The target is a DUF2378 family protein from Archangiaceae, possibly a single domain of it. Its site is formed mostly by helices, with adjoining loop and strand residues, and the binder is a three-helix minibinder of 69 residues.

Target sequence: MSRVCHGDMEQHTHSAWSTSHHAIRREPVVFGHALEHLLADVELLQPRAQEALAGLGLSLHEPLHAAYPGAVWVGAIHVLSDALYPHLSPSRAHVALGRRFMEKTLQSRLGAAMNAHARAIGPERMLSRLSHQFRMMNNFLGVSVHERPAHAGWELVIRPLPEFLLLPGVHGEPPHFTRGALTTAFQAAGVSGVRMNLVDHDATLGASVFHVTF

Starting binder sequence: MSLREQLREAYDRLVEEAKEAGAKPEKIKIAQKVRDDVVDELIRSGIKSVNDDALYIMKDFILFFTSSD

Predicted structure:
């Protein structure tokens, strides 16, 4: 019996919506618009910190690029947390930087519109849409949300997508930066009682697990 | 046609695709309302053409506003 070899893979949908090549992109990137908010008012930093950012490819005297290697995001978080919060422990400095990043994001017209929408749909739906918020900023972090048993809240998992696991320089977003940013976003959306507890972090895989209540 | 106009046109096409995929009219209106803010952010952040990065970012902004869940 000859088996028909389907060397011609049937074309998936031709809609730009469902078959975009960005879903097949081979390198991890962070987008420049996310970096714009992280770098807000960075020209006020000491020259040494500005030089460290330049070493990552973030020149303050040139327009941002549309995308940077994913490692630039993580590196910028470390440089900025050290420069802005030198007297805080690393975890507290990361929380403070995450809060700062989200505050700057919310000052933009687009960030304000996203916040207004989040307020309108409520915290549960805000959680369910976090994957889109992350994918607006980068192409390498995956987000999953599951309700915990007995209405104990939600489990939020953030980790590099499978195609980027174990690549050099892709170790996931520092978890306390994520905690600071998301806590701030939920609070700004009217969820003042949000609790974002880091319950597990695998530094090798870059995976973080949060329990979220509100 | 300027980069801004090209990005607006690309954004409008993606919104129409979201409509065809079943997004509710009220959510589509929100996505339409923020179009120029998305376009402005992309241009300011270094987008130079309607490339895959621009489309990827626009798609997820649109999904944020139009998701039904």
């Amino acid at each position: 019996m000859s088996r028909v070899c389907h060397g011609d893979m049937e074309q998936h949908t031709h809609s730009a919506w469902s078959t975009s090549h960005h879903a097949i992109r081979r390198e991890p990137v962070v987008f420049g618009h996310a970096l714009e908010h992280l770098l807000a008012d960075v020209e006020l930093l000491q020259p040494r910190a500005q030089e460290a950012l330049a070493g990552l490819g973030l020149s303050l005297h040139e327009p941002l690029h549309a995308a940077y290697p994913g490692a630039v995001w993580v590196g910028a978080i470390h440089v900025l947390s050290d420069a802005l919060y030198p007297h805080l422990s690393p975890s507290r400095a990361h929380v403070a930087l995450g809060r700062r990043f989200m505050e700057k994001t919310l000052q933009s017209r687009l960030g304000a519109a996203m916040n207004a929408h989040a307020r309108a749909i409520g915290p549960e739906r805000m959680l369910s849409r976090l994957s889109h918020q992350f994918r607006m900023m980068n192409n390498f972090l995956g987000v999953s949300v599951h309700e915990r048993p007995a209405h104990a809240g939600w489990e939020l998992v953030i980790r590099p997508l499978p195609e980027f696991l174990l690549l050099p320089g892709v170790h996931g977003e520092p978890p306390h930066f994520t905690r600071g940013a998301l806590t701030t976003a939920f609070q700004a959306a009217g969820v003042s009682g949000v609790r974002m507890n880091l319950v597990d972090h695998d530094a090798t895989l870059g995976a973080s697990v949060f329990h979220v209540t509100f | 046609m300027s980069l801004r106009e090209q990005l607006r046109e690309a954004y409008d096409r993606l919104v129409e695709e979201a409509k065809e995929a079943g997004a509710k009219p009220e959510k589509i209106k929100i996505a339409q309302k923020v179009r120029d803010d998305v376009v402005d952010e992309l241009i300011r952040s270094g987008i130079k053409s309607v490339n895959d990065d621009a489309l990827y970012i626009m798609k997820d902004f649109i999904l944020f506003f139009t998701s039904s869940d």

All structures and outcomes here are computational estimates, and none has been measured. Each trial mutates the binder and is compared with the current lead, initially the starting design.

Binder Lys27, in helix 2, lies near the like charge of target Arg129. What does Lys27→Arg do? The modelled interaction gets stronger, and the mutation is kept. Arginine remains near that charge but also meets target His117, so the gain probably comes from added contact by its broad, flat tip.

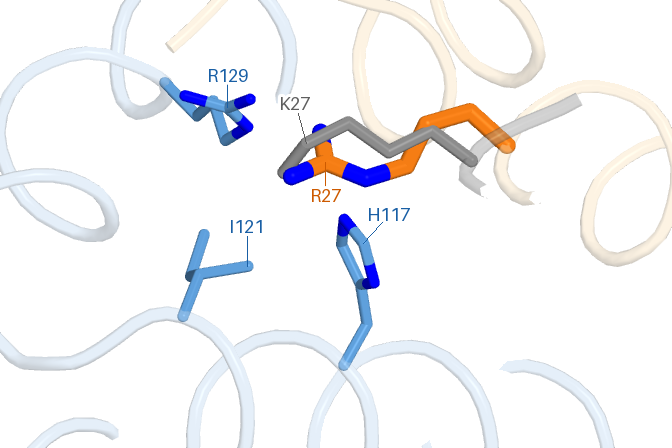
Lys27→Arg, with the old side chain in gray, the new in orange, and target His117, Ile121 and Arg129 in blue. In every panel, a dashed line is a polar contact in that particular model; the text goes by what most predictions agree on, which may be fewer bonds.

Just past helix 3, binder Ser67 hydrogen bonds through its backbone to target Arg129. How does Ser67→Pro fare? It comes out far behind in the prediction. Proline touches that arginine without the bond, and binder Tyr56 loses contact with target His22, Phe31 and Asn139. The ring may force a backbone shape that shifts the binder.

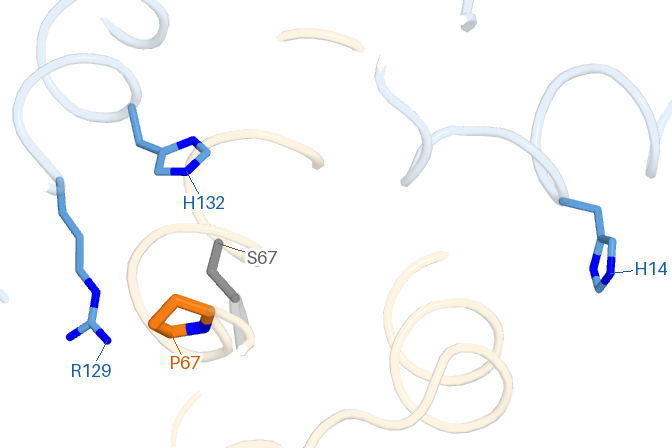
Ser67→Pro beside target His14, Arg129 and His132.

What follows from Glu41→His, where the helix 2 glutamate hydrogen bonds to target His33 and His37? The modelled interface deteriorates sharply. Histidine keeps the first bond and touches target Leu110, but loses the second. A flexible carboxylate seems better able to span the two target histidines than a rigid ring.

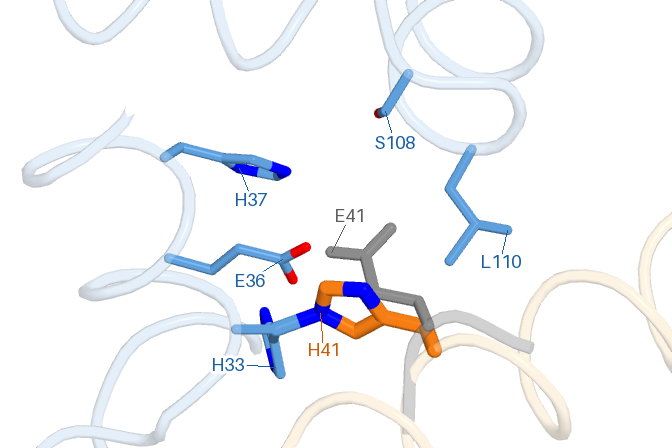
Glu41→His among target His33, Glu36, His37 and Leu110.

Binder Gly46, in the loop after helix 2, only grazes target Leu64, His65 and Ala66. How does Gly46→Tyr compare? It is far inferior by the score. Tyrosine rests against target Pro63 and Leu64, but contacts elsewhere go, including binder Arg44's packing against target Glu36. The turn may need glycine's backbone freedom or small size.

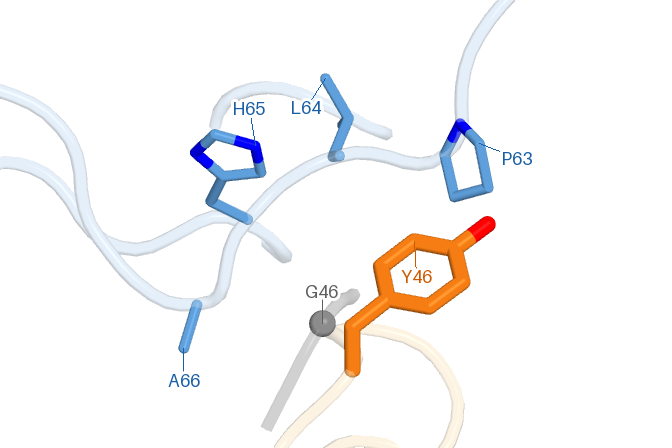
Gly46→Tyr alongside target Pro63, Leu64, His65 and Ala66.

On helix 3, binder Tyr56 contacts target His22, Phe31 and Asn139, and both touches and hydrogen bonds to target Arg135. What happens with Tyr56→Glu? The modelled interaction gets much weaker. Glutamate finds no lasting partner, and the salt bridge from binder Asp53 to target Arg25 disappears. A charged, flexible chain probably cannot replace the ring's packing surface.

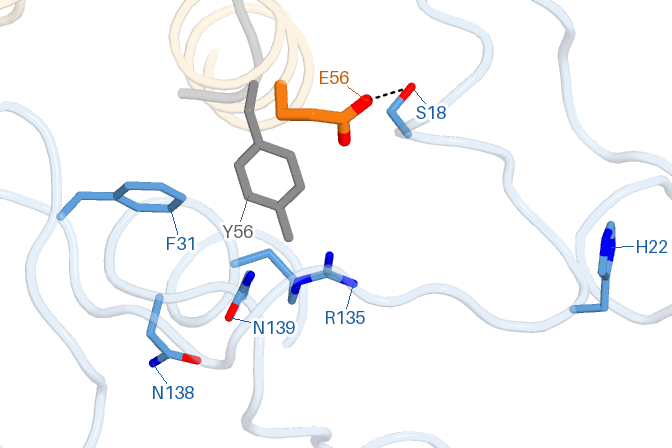
Tyr56→Glu with target His22, Phe31, Arg135 and Asn139.

Binder Ala18, in helix 1, has no consistent contact with the target. Where does Ala18→Leu land? It falls far behind in the prediction. Leucine reaches target Trp17, but binder Arg27 leaves target His117 and binder Glu41 loses its bond to target His33. The extra bulk may buy a local contact by displacing others.

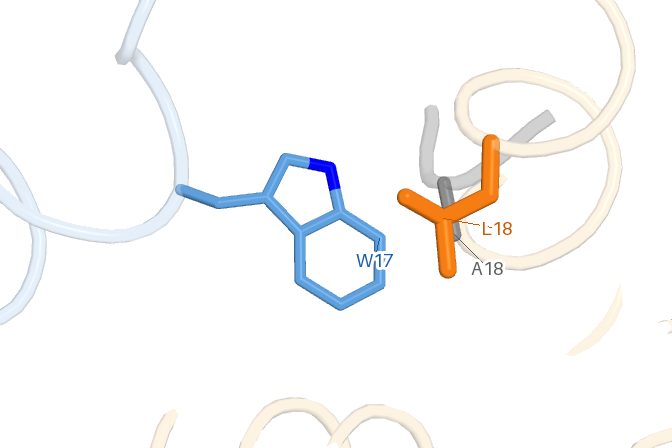
Ala18→Leu next to target Trp17.

What is the effect of Phe65→Leu, given that this helix 3 ring lies against target Ala113, Met114 and His117? The modelled interface deteriorates greatly. The binder can no longer be placed reliably, so no new contacts can be described. Hydrophobicity alone appears insufficient, and this patch may need the ring's size and flatness.

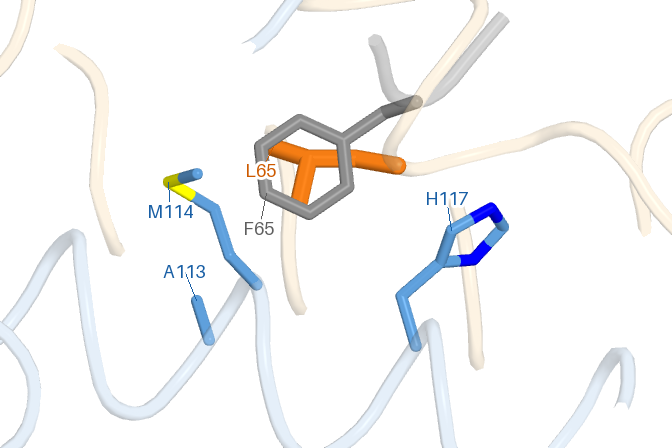
Phe65→Leu with target Ala113, Met114 and His117.

Binder Ser45 ends helix 2 against target Gly32 and His33. How does Ser45→Val turn out? By the score it is markedly inferior. Valine touches target Gly32 and Ala66 and forms a backbone hydrogen bond with the latter, while binder Glu41 loses its bonds to target His33 and His37. The branched side chain probably crowds a close approach between the proteins.

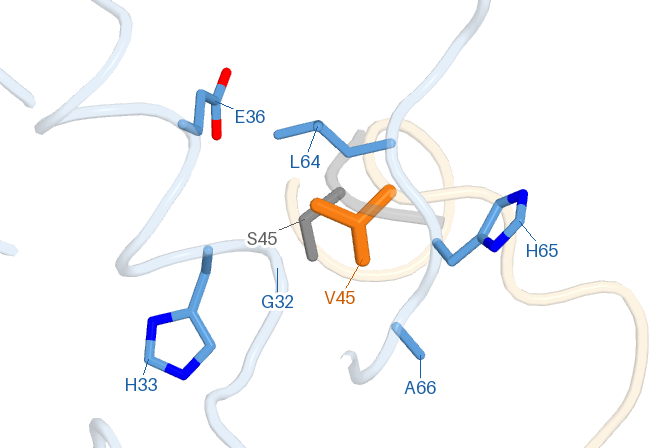
Ser45→Val near target Gly32, His33 and Ala66.

And Ser45→Phe, replacing the same serine beside target Gly32 and His33? The modelled interaction gets far weaker. Phenylalanine keeps both neighbors, adds target Glu36 and Leu64, and bonds through its backbone to target Ala66. However, binder Glu41 loses its bond to target His37, suggesting again that bulk here disturbs nearby interactions.

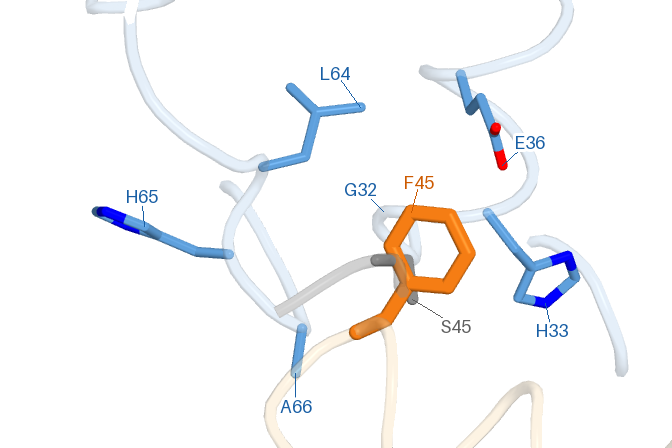
Ser45→Phe amid target Gly32, His33, Glu36, Leu64 and Ala66.

The binder's terminal Asp69 forms salt bridges with target Arg125 and Arg129. What does Asp69→Glu bring? The design comes out behind in the prediction. Glutamate only brushes those arginines and target Ser128. Since the charge is unchanged, the longer chain likely positions its carboxylate less well.

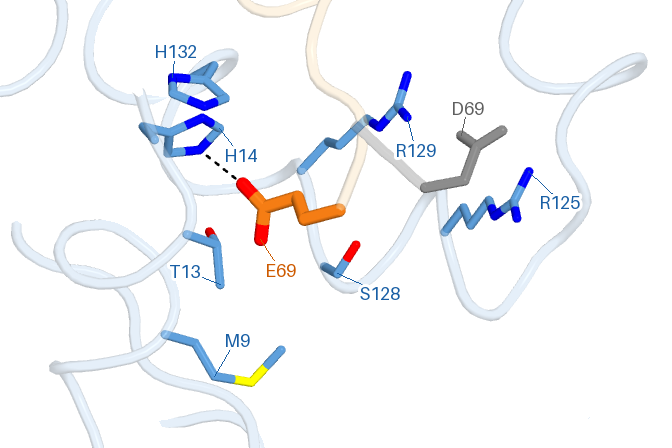
Asp69→Glu near target Arg125, Ser128 and Arg129.

How does Asp69→Ser do in place of the aspartate that bridges those same target arginines? It is inferior by the score. Serine makes only faint contact with them and, being neutral, cannot form salt bridges. Together, the two trials suggest that both charge and reach matter here.

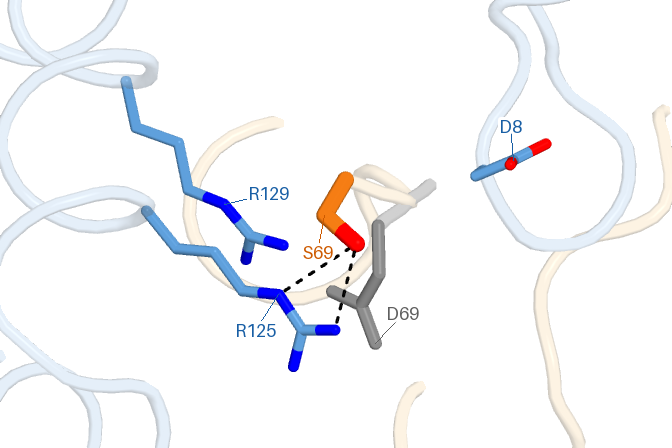
Asp69→Ser with target Asp8, Arg125 and Arg129.

Binder Asp60, in helix 3, hydrogen bonds to target His132 and lies against target Arg135 and Met136. What comes of Asp60→Glu? The modelled interface improves, and this design becomes the current lead. Glutamate keeps the same partners, while binder Phe64 gains contact with target Met136. The longer chain may let the helix settle better while preserving the hydrogen bond.

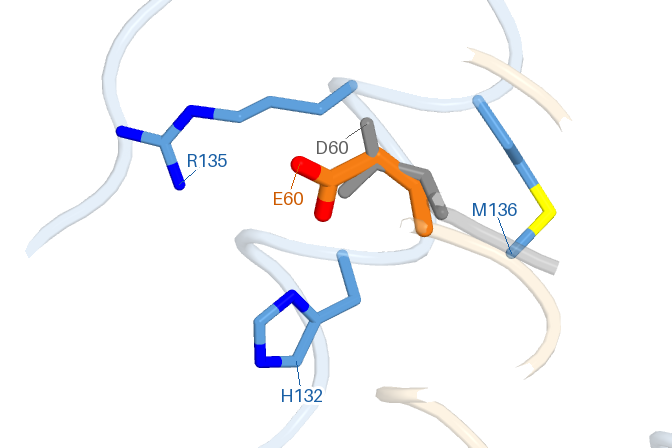
Asp60→Glu facing target His132, Arg135 and Met136.

In the binder's tail, Ser68 makes only glancing contact with target Arg129. What does Ser68→Asp do? The prediction is about level, and the current lead stays. Aspartate is just as loosely engaged with that arginine, so an opposite charge nearby seems to add little unless a salt bridge forms.

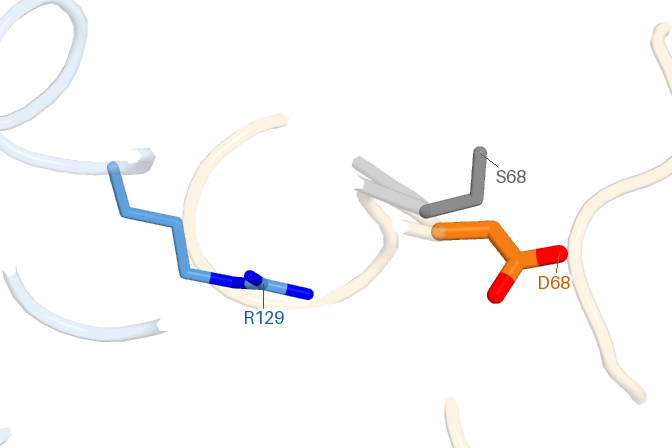
Ser68→Asp beside target Arg129.

Binder Ile62, in helix 3, leans on target Trp17. How does Ile62→Tyr compare? The modelled interaction gets much weaker. Tyrosine holds no stable contact, and binder Ala18 and Leu63 also lose the tryptophan, although binder Leu55 picks it up. The larger ring probably fits poorly and rearranges this edge of the interface.

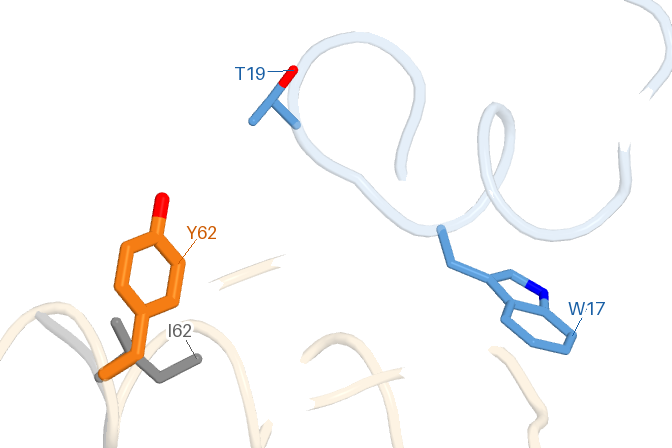
Ile62→Tyr with target Trp17 and Thr19.

Binder Phe65 still covers target Ala113, Met114 and His117, and now has a backbone hydrogen bond to that histidine. What about Phe65→Arg? It trails far behind in the prediction. No dependable arrangement of the complex emerges, so new contacts cannot explain the result. A charged group is presumably a poor substitute for a ring on this largely nonpolar patch.

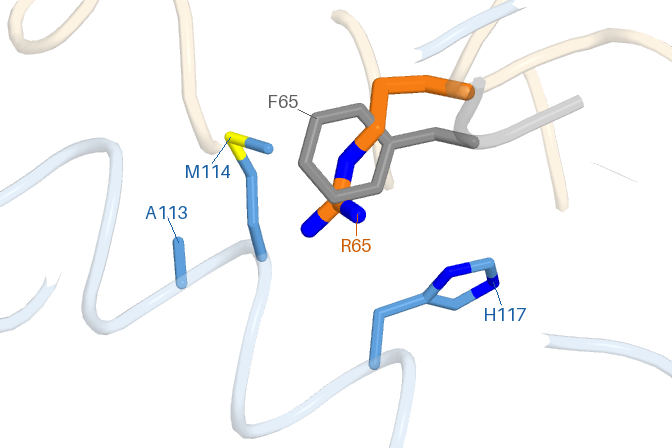
Phe65→Arg with target Ala113, Met114 and His117.

Binder Ser45 remains against target Gly32 and His33. Where does Ser45→Gly rank? It is superior by the score and is carried forward. Glycine just skims those residues and target Leu64, His65 and Ala66. Binder Phe65 gains contact with target Leu110, though binder Glu41 loses its bond to target His33. Taken with valine and phenylalanine, this suggests a tight spot where removing the side chain helps the binder seat itself.

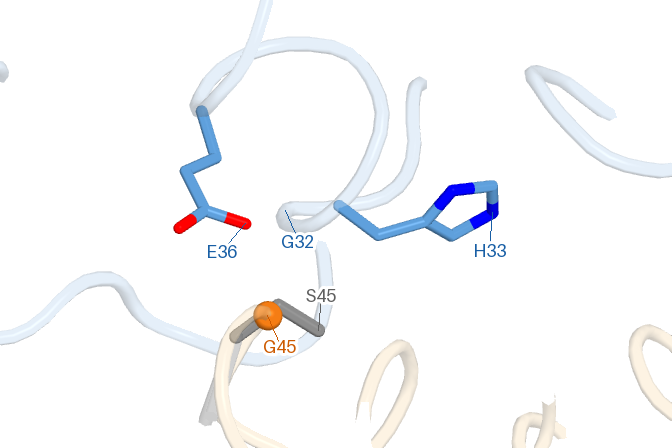
Ser45→Gly opposite target Gly32, His33 and Glu36.

In the current lead, binder Tyr56 rests against target Phe31, Arg135 and Asn139. What results from Tyr56→His? The modelled interaction is essentially unchanged, and tyrosine is retained. Histidine keeps contact with target Phe31 and Asn139 and hydrogen bonds to the backbone of target Arg135. Unlike glutamate, a smaller aromatic ring apparently does much the same job.

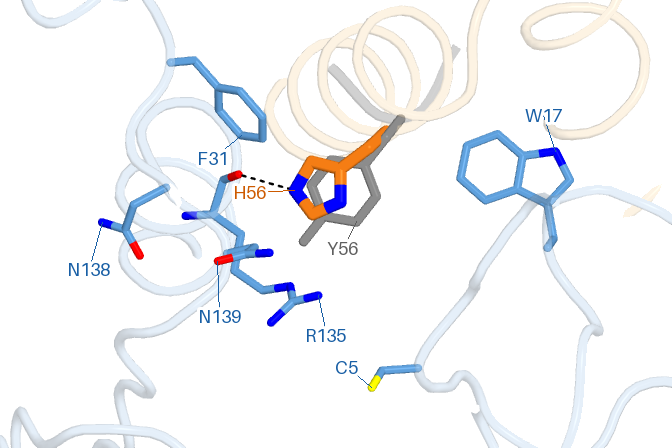
Tyr56→His among target Phe31, Arg135 and Asn139.

Binder Lys48, in the loop before helix 3, has no persistent target partner. How does Lys48→Arg fare? It roughly ties by the score and is not adopted. Arginine only grazes target Pro63, probably too peripheral a contact to matter. Hydrogen bonds appear from binder Glu41 to target His33 and from binder Ser67 to target His132, without a clear benefit.

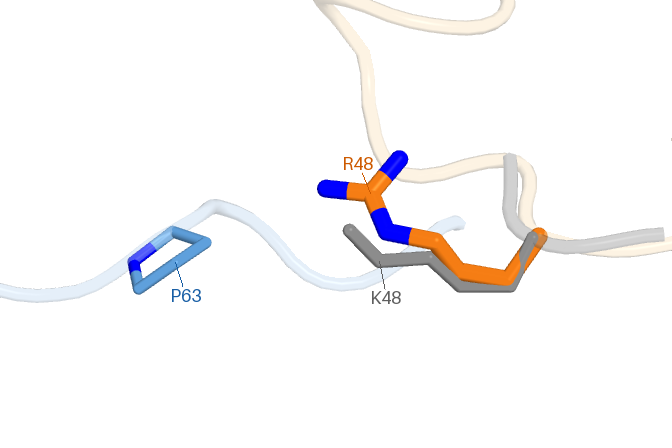
Lys48→Arg near target Pro63.

The best design overall carries Lys27→Arg/Ser45→Gly/Asp60→Glu. It comes out far ahead of the start in the prediction, and its interface is modelled with confidence.

Final binder sequence: MSLREQLREAYDRLVEEAKEAGAKPERIKIAQKVRDDVVDELIRGGIKSVNDDALYIMKEFILFFTSSD

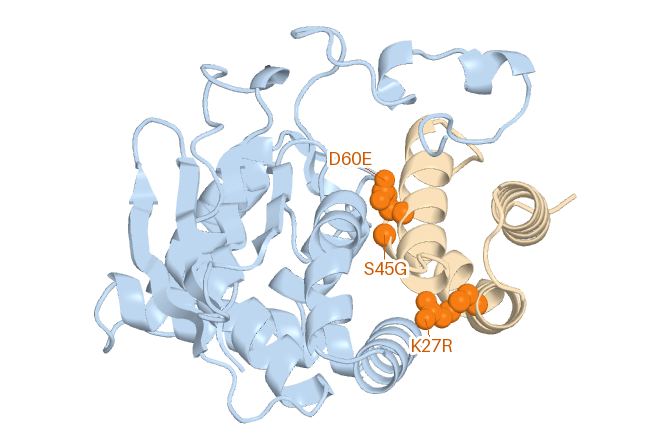
The whole final complex, with the target in pale blue, the binder in pale orange and the side chains that differ from the start as orange spheres.

Against this target, the predictions favor an aromatic face on binder helix 3. Binder Phe61, Phe64 and Phe65 cover the patch around target Leu110, Met114, His117 and Met136. Of these, only Phe65 is varied, and neither leucine nor arginine replaces it. Binder position 56 suits a ring, tyrosine or histidine, against target Phe31, while position 60 does better with glutamate than aspartate beside target His132.

Around that core, the predictions favor binder Arg27 against target His117, binder Glu41 by target His33 and His37, and binder Asp69 paired with target Arg129. Glycine is preferred at binder positions 45 and 46, where helix 2 turns into a loop close to the target. The binder changes to avoid are added bulk at that turn, leucine at 18, histidine at 41, glutamate at 56, tyrosine at 62, proline at 67, and a longer or neutral side chain at 69. A new local contact is worth little in these predictions when it comes at the expense of the surrounding fit.